Sidechain changes in an antibody Fv against a Chitinophaga response regulator

The target was a response regulator receiver protein from Chitinophaga, and the sequence used may cover only one of its domains.

Target sequence: MQKPLLLLIKDTTREKIENEEILYATVEKHYTKIVLINDRNFIVRTSLRRFEKRLPPNLFIRIHKNYIVCLRHIRYVDTVVTMKNGEPLPISKEFKESFLSNFDII

Starting heavy (VH) and light (VL) chains: VH: QVQLQQWGAGLLKPSETLSLTCAVYGGSVSNDSWSWIRQPPGKGLEWIGEIDFIGNTNYNPSLKSRVTISVDTSKNQFSLKLSSVTAADTAVYYCARSYSGPYDRRLKNWGQGTLVTVSS VL: DVVMTQSPLSLPVTPGEPASISCRSSQSLVNEYGFNALDWYLQKPGQSPQLLIYLAKYRFSGVPDRFSGSGSGTDFTLKISRVEAEDVGVYYCMQSYQSPLTFGQGTKVEIK

Folding the sequences together gives this model.
Amino acid sequence: MQKPLLLLIKDTTREKIENEEILYATVEKHYTKIVLINDRNFIVRTSLRRFEKRLPPNLFIRIHKNYIVCLRHIRYVDTVVTMKNGEPLPISKEFKESFLSNFDII
Amino acid sequence: QVQLQQWGAGLLKPSETLSLTCAVYGGSVSNDSWSWIRQPPGKGLEWIGEIDFIGNTNYNPSLKSRVTISVDTSKNQFSLKLSSVTAADTAVYYCARSYSGPYDRRLKNWGQGTLVTVSS
Amino acid sequence: DVVMTQSPLSLPVTPGEPASISCRSSQSLVNEYGFNALDWYLQKPGQSPQLLIYLAKYRFSGVPDRFSGSGSGTDFTLKISRVEAEDVGVYYCMQSYQSPLTFGQGTKVEIK
């Protein structure tokens, strides 16, 4: 079981973020932007690839070179991935098959 | 959940420097991008510029020589300075939270607005 | 700069009737992800602008479903299926495809 995150907020103070609070993560310049379900963000100096390794692989899946999503927070899957907050995220051809394999499609 | 509250002097004389501050609640100034927008009375909206989480600024070329946007992380605030004001700078000024992502820069949350009047 | 042109600039409406606002850009707003970097904002009387629609067609959180956006490239439309009294105000489109961010002139929607 993957551990929750401690993310720096000010000076030496860190906030505990449970994995289930994460809506998705994306690349922002040379940083990773962590988008939470409560309309908050954290921006951390790490690559998206390195950040992905800290997350439970049964809960988070890559949909694009620049996007990792939490499976529990997906609302629709079509030509884009729509998250429960309504936000559309791009899904690329090279990740689509692997992404869809996480679902029982009827 | 993110809320913005802004303040600053509302009456200026020509050649003075406009100075406005925007406080961020329910989030961190270090975790988003931040914009200033203005609206002359009875007119439309004009984007002034933005500052990203790294501290890089991007200003409207029409104002670039006179604009400074900065962040104070210890107070969780960001600010606007506009130098050498004239009557043409009379407007309501808004701070806003910018979505800083790869495909758009939507302005998700807006401050309440501050009327700044520059006497003629 | 990308020029944004709205029409009409004034739109008197009867409550319960539909309304439609056009926005045209001087160049295509389609970005490398295939999204149109076009937003719609409403400024109610005496209030700050508020985001309604982003990426041409996606409703922002809490926006009623009577608001819809459509269009692609250079031509965009905001529709209100049944105007309510609370929908009065000035509607702006904004492009965020390139700097500087630019707004349309605004469309004032008011009750007849």

The site lay mostly on strands. Target E28, K29, K33, D39 and E87 supplied charges, Y24, Y31 and Y67 supplied aromatic rings, and V80, P88 and P90 offered a nonpolar patch. Residues were numbered sequentially along each chain, not by an antibody scheme. All structures and effects on binding were computed, and none came from an experiment. Each round was compared with the parent, the best design up to that point.

Round 1 made two heavy mutations, F to M at position 53 and I to H at position 54. The pair sharply decreased predicted affinity for the target. In the parent, both CDR-H2 side chains lay against target K29 and Y31, and F53 also reached E28 and I43. The variant could not be placed reliably. A flexible methionine and a polar histidine may have fitted this surface poorly, though their effects were not separated.

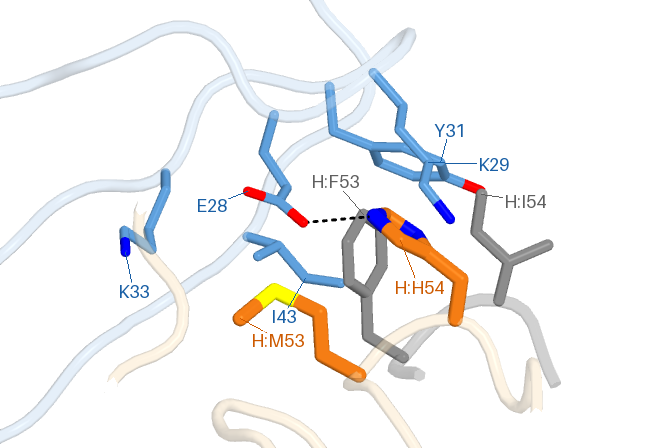
Heavy F to M at 53 and I to H at 54 near target E28, K29, Y31 and I43, with old side chains gray, new ones orange and target residues blue. Only one of the repeated predictions is pictured each time, with dashes for its possible hydrogen bonds; the text follows the consensus of the predictions, so the two can differ.

Round 2 examined heavy I to M at position 54, heavy R to S at position 97 and light Y to H at position 33. Predicted binding was greatly diminished. Heavy I54 had touched target K29 and Y31, heavy R97 had held D39 by a salt bridge and a backbone hydrogen bond, and light Y33 had bonded to N66 and rested against P90. Serine could not supply that salt bridge, but with no trustworthy pose the blame could not be assigned.

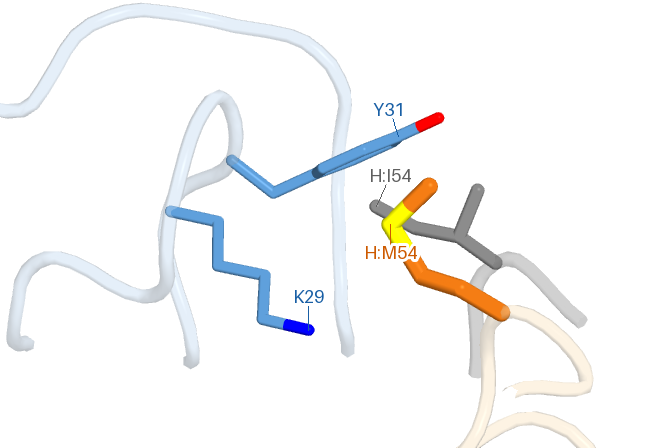
Heavy I to M at 54, with target K29 and Y31.

Round 3 checked heavy G to L at position 101, which looked like a wash in silico. The CDR-H3 glycine had grazed target E28, and leucine only brushed V27, E28 and Y67. Light F35 gained contact with target L89, while heavy S100 lost its backbone bond to K33 and heavy Y103 its contact with Y67. The parent was kept.

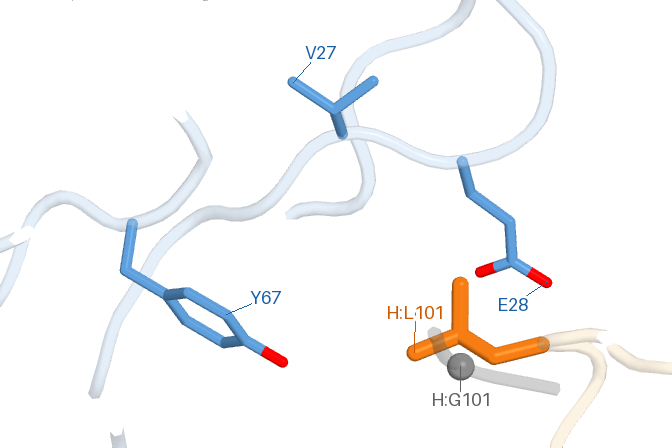
Heavy G to L at 101, with target V27, E28 and Y67.

Round 4 combined heavy G to Y at position 101 with heavy P to N at position 102, and predicted binding went up. Y101 made a backbone hydrogen bond to target E28, which glycine had hardly reached. N102 gave up the proline's contact with target Y67 and only skimmed E28. Replacing both glycine and proline may have let the loop settle differently, but neither mutation could be credited alone. This design became the parent.

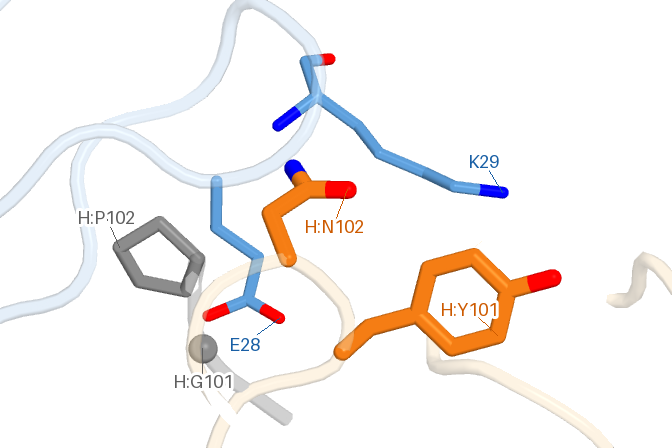
Heavy G to Y at 101 and P to N at 102, with target E28 and K29 and the old binder overlaid on the new pose.

Round 5 changed light F to L at position 35, and the modelled interface was plausibly less stable. The CDR-L1 phenylalanine had covered target V80, P88 and P90, whereas leucine kept no lasting contact. Flat rings stack well against prolines, so hydrophobicity alone was probably not enough here.

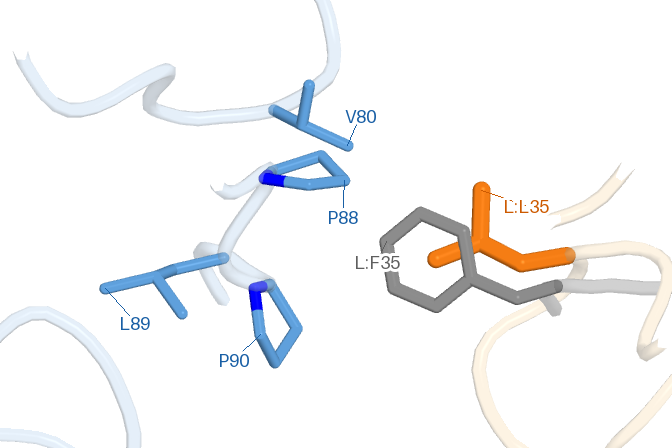
Light F to L at 35, with target V80, P88, L89 and P90.

Round 6 tested light F to V at position 35, and the computed result was a large loss relative to the parent. Valine also failed to engage target V80, P88 and P90, and heavy S100 lost its hydrogen bond to target E28. The smaller replacement fared worse than leucine, suggesting a need for reach as well as a broad face. F35 stayed.

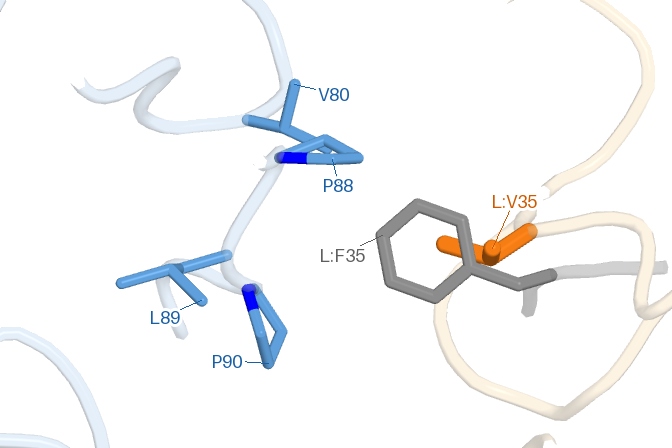
Light F to V at 35, with target V80, P88, L89 and P90.

Round 7 changed heavy S to G at position 28, which did not appreciably alter predicted affinity. Neither residue made a persistent target contact from this part of CDR-H1. Nearby heavy N31 lost its bond to the target N41 backbone at no evident cost. The mutation was not carried forward.

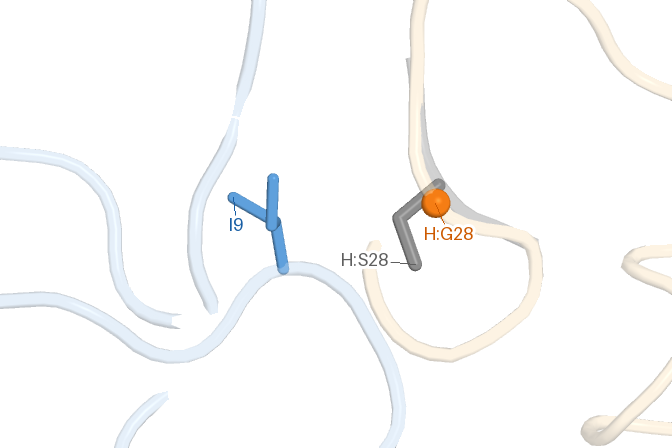
Heavy S to G at 28, with target I9.

Round 8 examined light Y to R at position 58, and modelled binding was diminished. Both CDR-L2 residues lay against target P88, but light Y33 lost contact with target Y67 in the variant. A charged, flexible chain may have been a poorer partner for proline than a ring was, although the contacts only partly explained the drop.

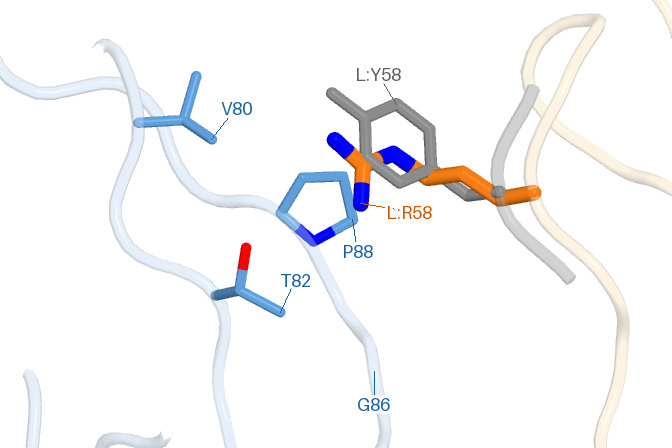
Light Y to R at 58, with target V80, T82, G86 and P88.

Round 9 checked heavy S to D at position 100 with heavy K to R at position 108, and in silico the pair looked like a downgrade. Serine had hydrogen bonded to target E28, whereas aspartate put a negative charge beside that glutamate. R108 preserved the lysine's salt bridge to target D39, and light Y33 again lost Y67. Repulsion was the likeliest cause, though it was not isolated.

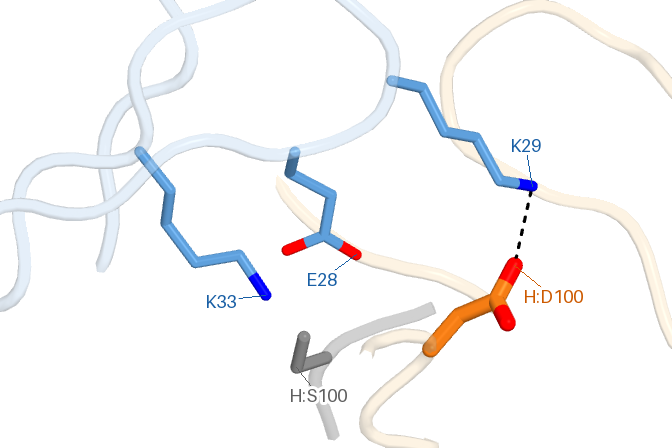
Heavy S to D at 100, with target E28, K29 and K33.

Round 10 made heavy N to D at position 56, heavy Y to E at position 101 and light Y to F at position 33. Predicted binding stayed put. Heavy E101 traded the backbone bond to target E28 for a salt bridge with K33, hydrogen bonds to Y24 and Y67, and contact with E87. Heavy D56 lost a faint touch on target K29. Light F33 still lay against target H64, Y67 and P90 but had no hydroxyl for N66.

Bonds around target D39 and N41 also rearranged, and heavy N102 gained a bond to Y67 while heavy S100 lost its bond to E28. Gains and losses may have cancelled, especially as burying a charge costs hydration. The parent was retained.

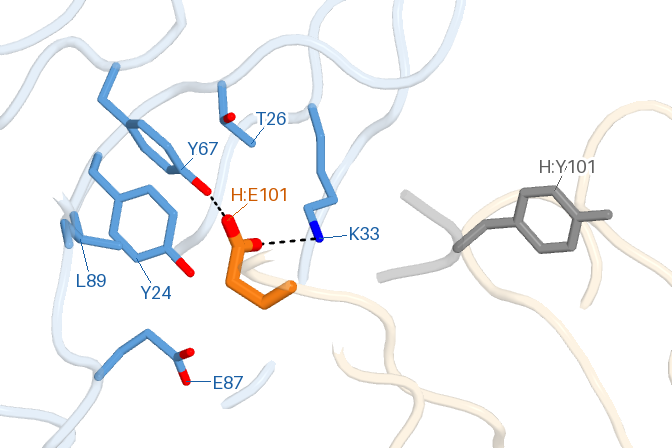
Heavy Y to E at 101, with target Y24, K33, Y67 and E87 and the old binder overlaid on the new pose.

Round 11 changed heavy Y to L at position 103, leaving the modelled interface plausibly more stable. Tyrosine had leaned on target Y67 and bonded to the P88 backbone, while leucine only grazed Y67, P88 and P90. The contacts did not explain the gain, though a smaller side chain might have eased crowding in CDR-H3. This design became the parent.

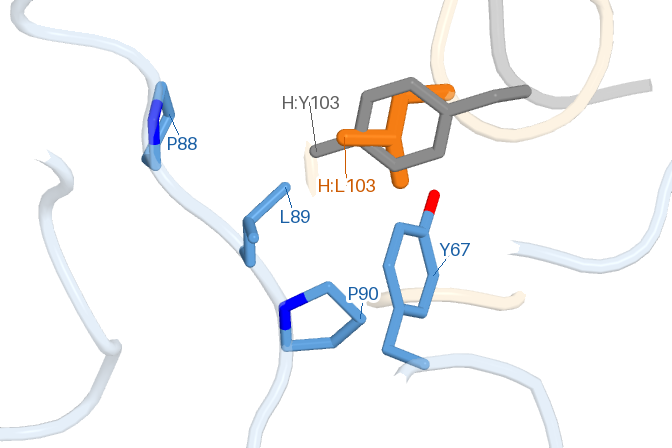
Heavy Y to L at 103, with target Y67, P88, L89 and P90.

Round 12 tested heavy Y to W at position 99, and the computed result was parity with the parent. Tyrosine had hydrogen bonded to target Y24 and E87, whereas tryptophan lay against K33 and V35. Light F35 picked up target L89, and light Y54 lost its bond to the G86 backbone. Added packing apparently offset the lost bonds, and Y99 was kept.

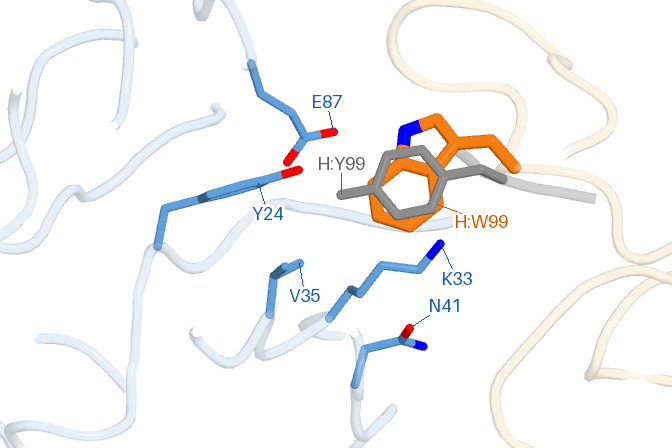
Heavy Y to W at 99, with target Y24, K33, V35 and E87.

Round 13 made three heavy mutations, S to Y at position 33, Y to L at position 101 and R to K at position 106. Together they increased predicted affinity. Where serine had made no regular contact, heavy Y33 bonded to target E28 and lay along E28 and K29. Y101 had covered those same residues, and L101 instead sat against target E87. K106 kept the salt bridge to E87.

Heavy N31 and R97 gained bonds to target N41, and heavy Y99 reached K33. Heavy D32 lost N41, I54 lost K29 and R97 lost the D39 backbone. The new tyrosine may have taken over one patch while position 101 served another, but no mutation was isolated. All three were carried forward.

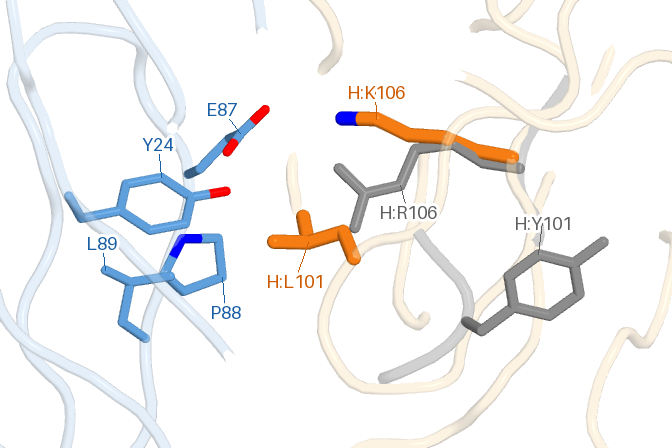
Heavy Y to L at 101 and R to K at 106, with target Y24, E87, P88 and L89 and the old binder overlaid on the new pose.

Round 14 examined heavy Y to V at position 99, heavy N to L at position 102 and light L to Y at position 55. Binding was predicted to weaken. Heavy V99 scarcely reached target K33 and lost the tyrosine's hold on E87. In this parent, heavy N102 bonded to target Y67 and the P88 backbone. L102 lay against Y67 and P90 and bonded to Y67 through its own backbone, but lost the P88 bond. Light Y55 dropped the leucine's contact with P88. Bonds to target N41 shifted, and heavy S100 lost one to K33. Any of these losses could have contributed.

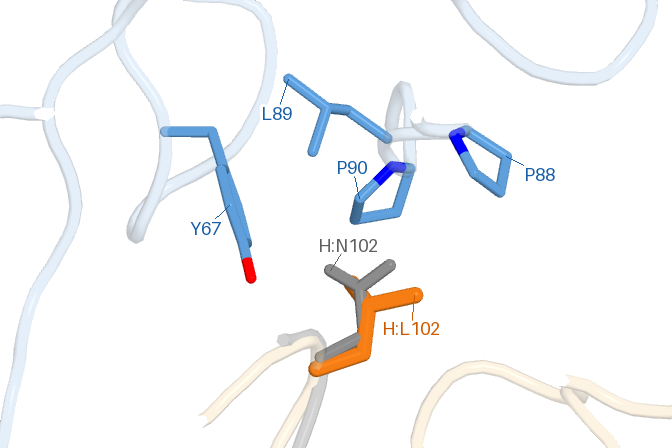
Heavy N to L at 102, with target Y67, P88, L89 and P90.

Round 15 checked heavy Y to W at position 99, N to P at position 102 and K to R at position 106, which looked like a step down in silico. W99 again favored target K33 and V35 over E87, and R106 kept the E87 salt bridge. P102 touched target Y67 but could not donate the asparagine's hydrogen bonds. Heavy D32 and R97 regained earlier bonds, while heavy Y33 lost its packing against target E28 and K29, and heavy F53 lost K29. Tryptophan had been neutral in an earlier parent, so proline was a reasonable but unconfirmed suspect.

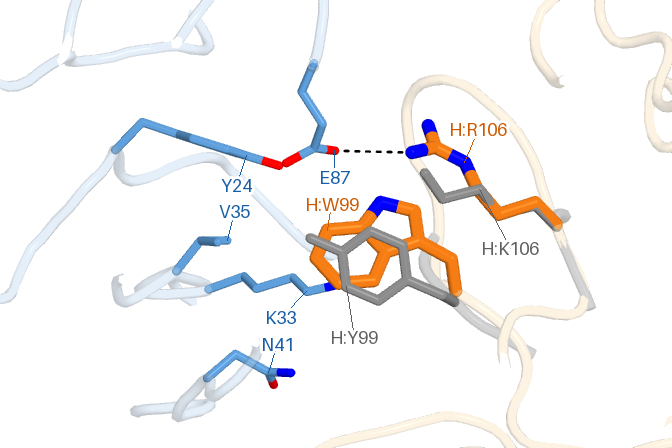
Heavy Y to W at 99 and K to R at 106, with target Y24, K33, V35 and E87.

Round 16 made heavy N to M at position 31, F to K at position 53 and N to Y at position 102. Predicted binding fell steeply, and no dependable complex emerged. Heavy N31 had bonded to the backbone of target N41 and I43, which a methionine side chain could not replicate. Lysine replaced the F53 ring with a positive charge that might have met target K29, and tyrosine displaced the small amide that had linked Y67 and P88. Their shares of the loss remained unknown.

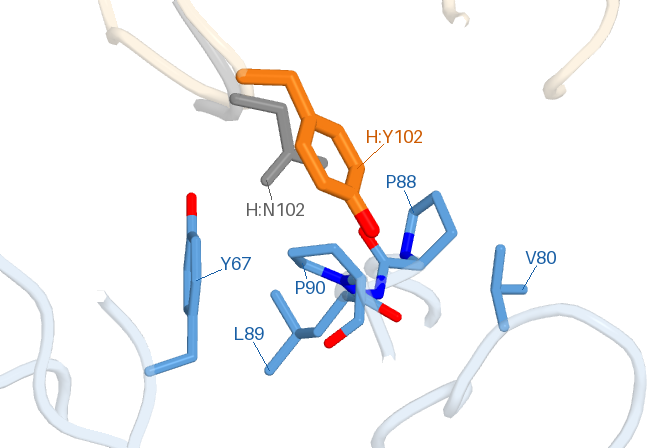
Heavy N to Y at 102, with target Y67, V80, P88 and P90.

The best design came from round 13. It was predicted to bind far better than the start, with a confidently modelled interface. It carried heavy Y33, L101, N102, L103 and K106, and an unchanged light chain.

Final sequences: VH: QVQLQQWGAGLLKPSETLSLTCAVYGGSVSNDYWSWIRQPPGKGLEWIGEIDFIGNTNYNPSLKSRVTISVDTSKNQFSLKLSSVTAADTAVYYCARSYSLNLDRKLKNWGQGTLVTVSS VL: DVVMTQSPLSLPVTPGEPASISCRSSQSLVNEYGFNALDWYLQKPGQSPQLLIYLAKYRFSGVPDRFSGSGSGTDFTLKISRVEAEDVGVYYCMQSYQSPLTFGQGTKVEIK

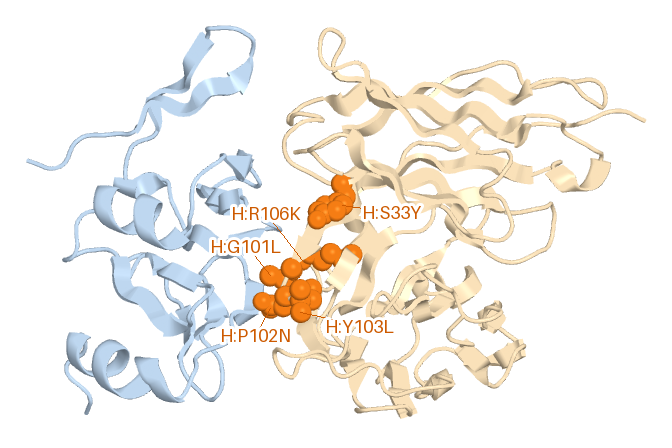
The whole final complex, with the target pale blue, the binder pale orange and side chains differing from the start as orange spheres.

The predictions favored aromatic cover for the target's proline patch, most clearly light F35 over V80, P88 and P90, and light Y58 against P88. Light Y33, Y54 and L55 completed that side. Heavy Y33, F53 and I54 covered the target surface around E28, K29 and Y31. Opposite charges met at heavy D52 with target K29, heavy R97 and K108 with D39, and heavy K106 with E87, although none of these pairs was tested alone.

The favored design also used small polar residues for hydrogen bonds: heavy N31 at the target N41 to I43 backbone, heavy S100 at E28 and K33, and heavy N102 at Y67 and P88. Heavy 99 accepted either tyrosine or tryptophan, heavy 101 tolerated varied side chains, and heavy 103 preferred leucine to tyrosine. The predictions argued against smaller aliphatic residues at light 35 and arginine at light 58. Less directly, they discouraged an acid at heavy 100 beside target E28 and replacement of the hydrophobic pair at heavy 53 and 54.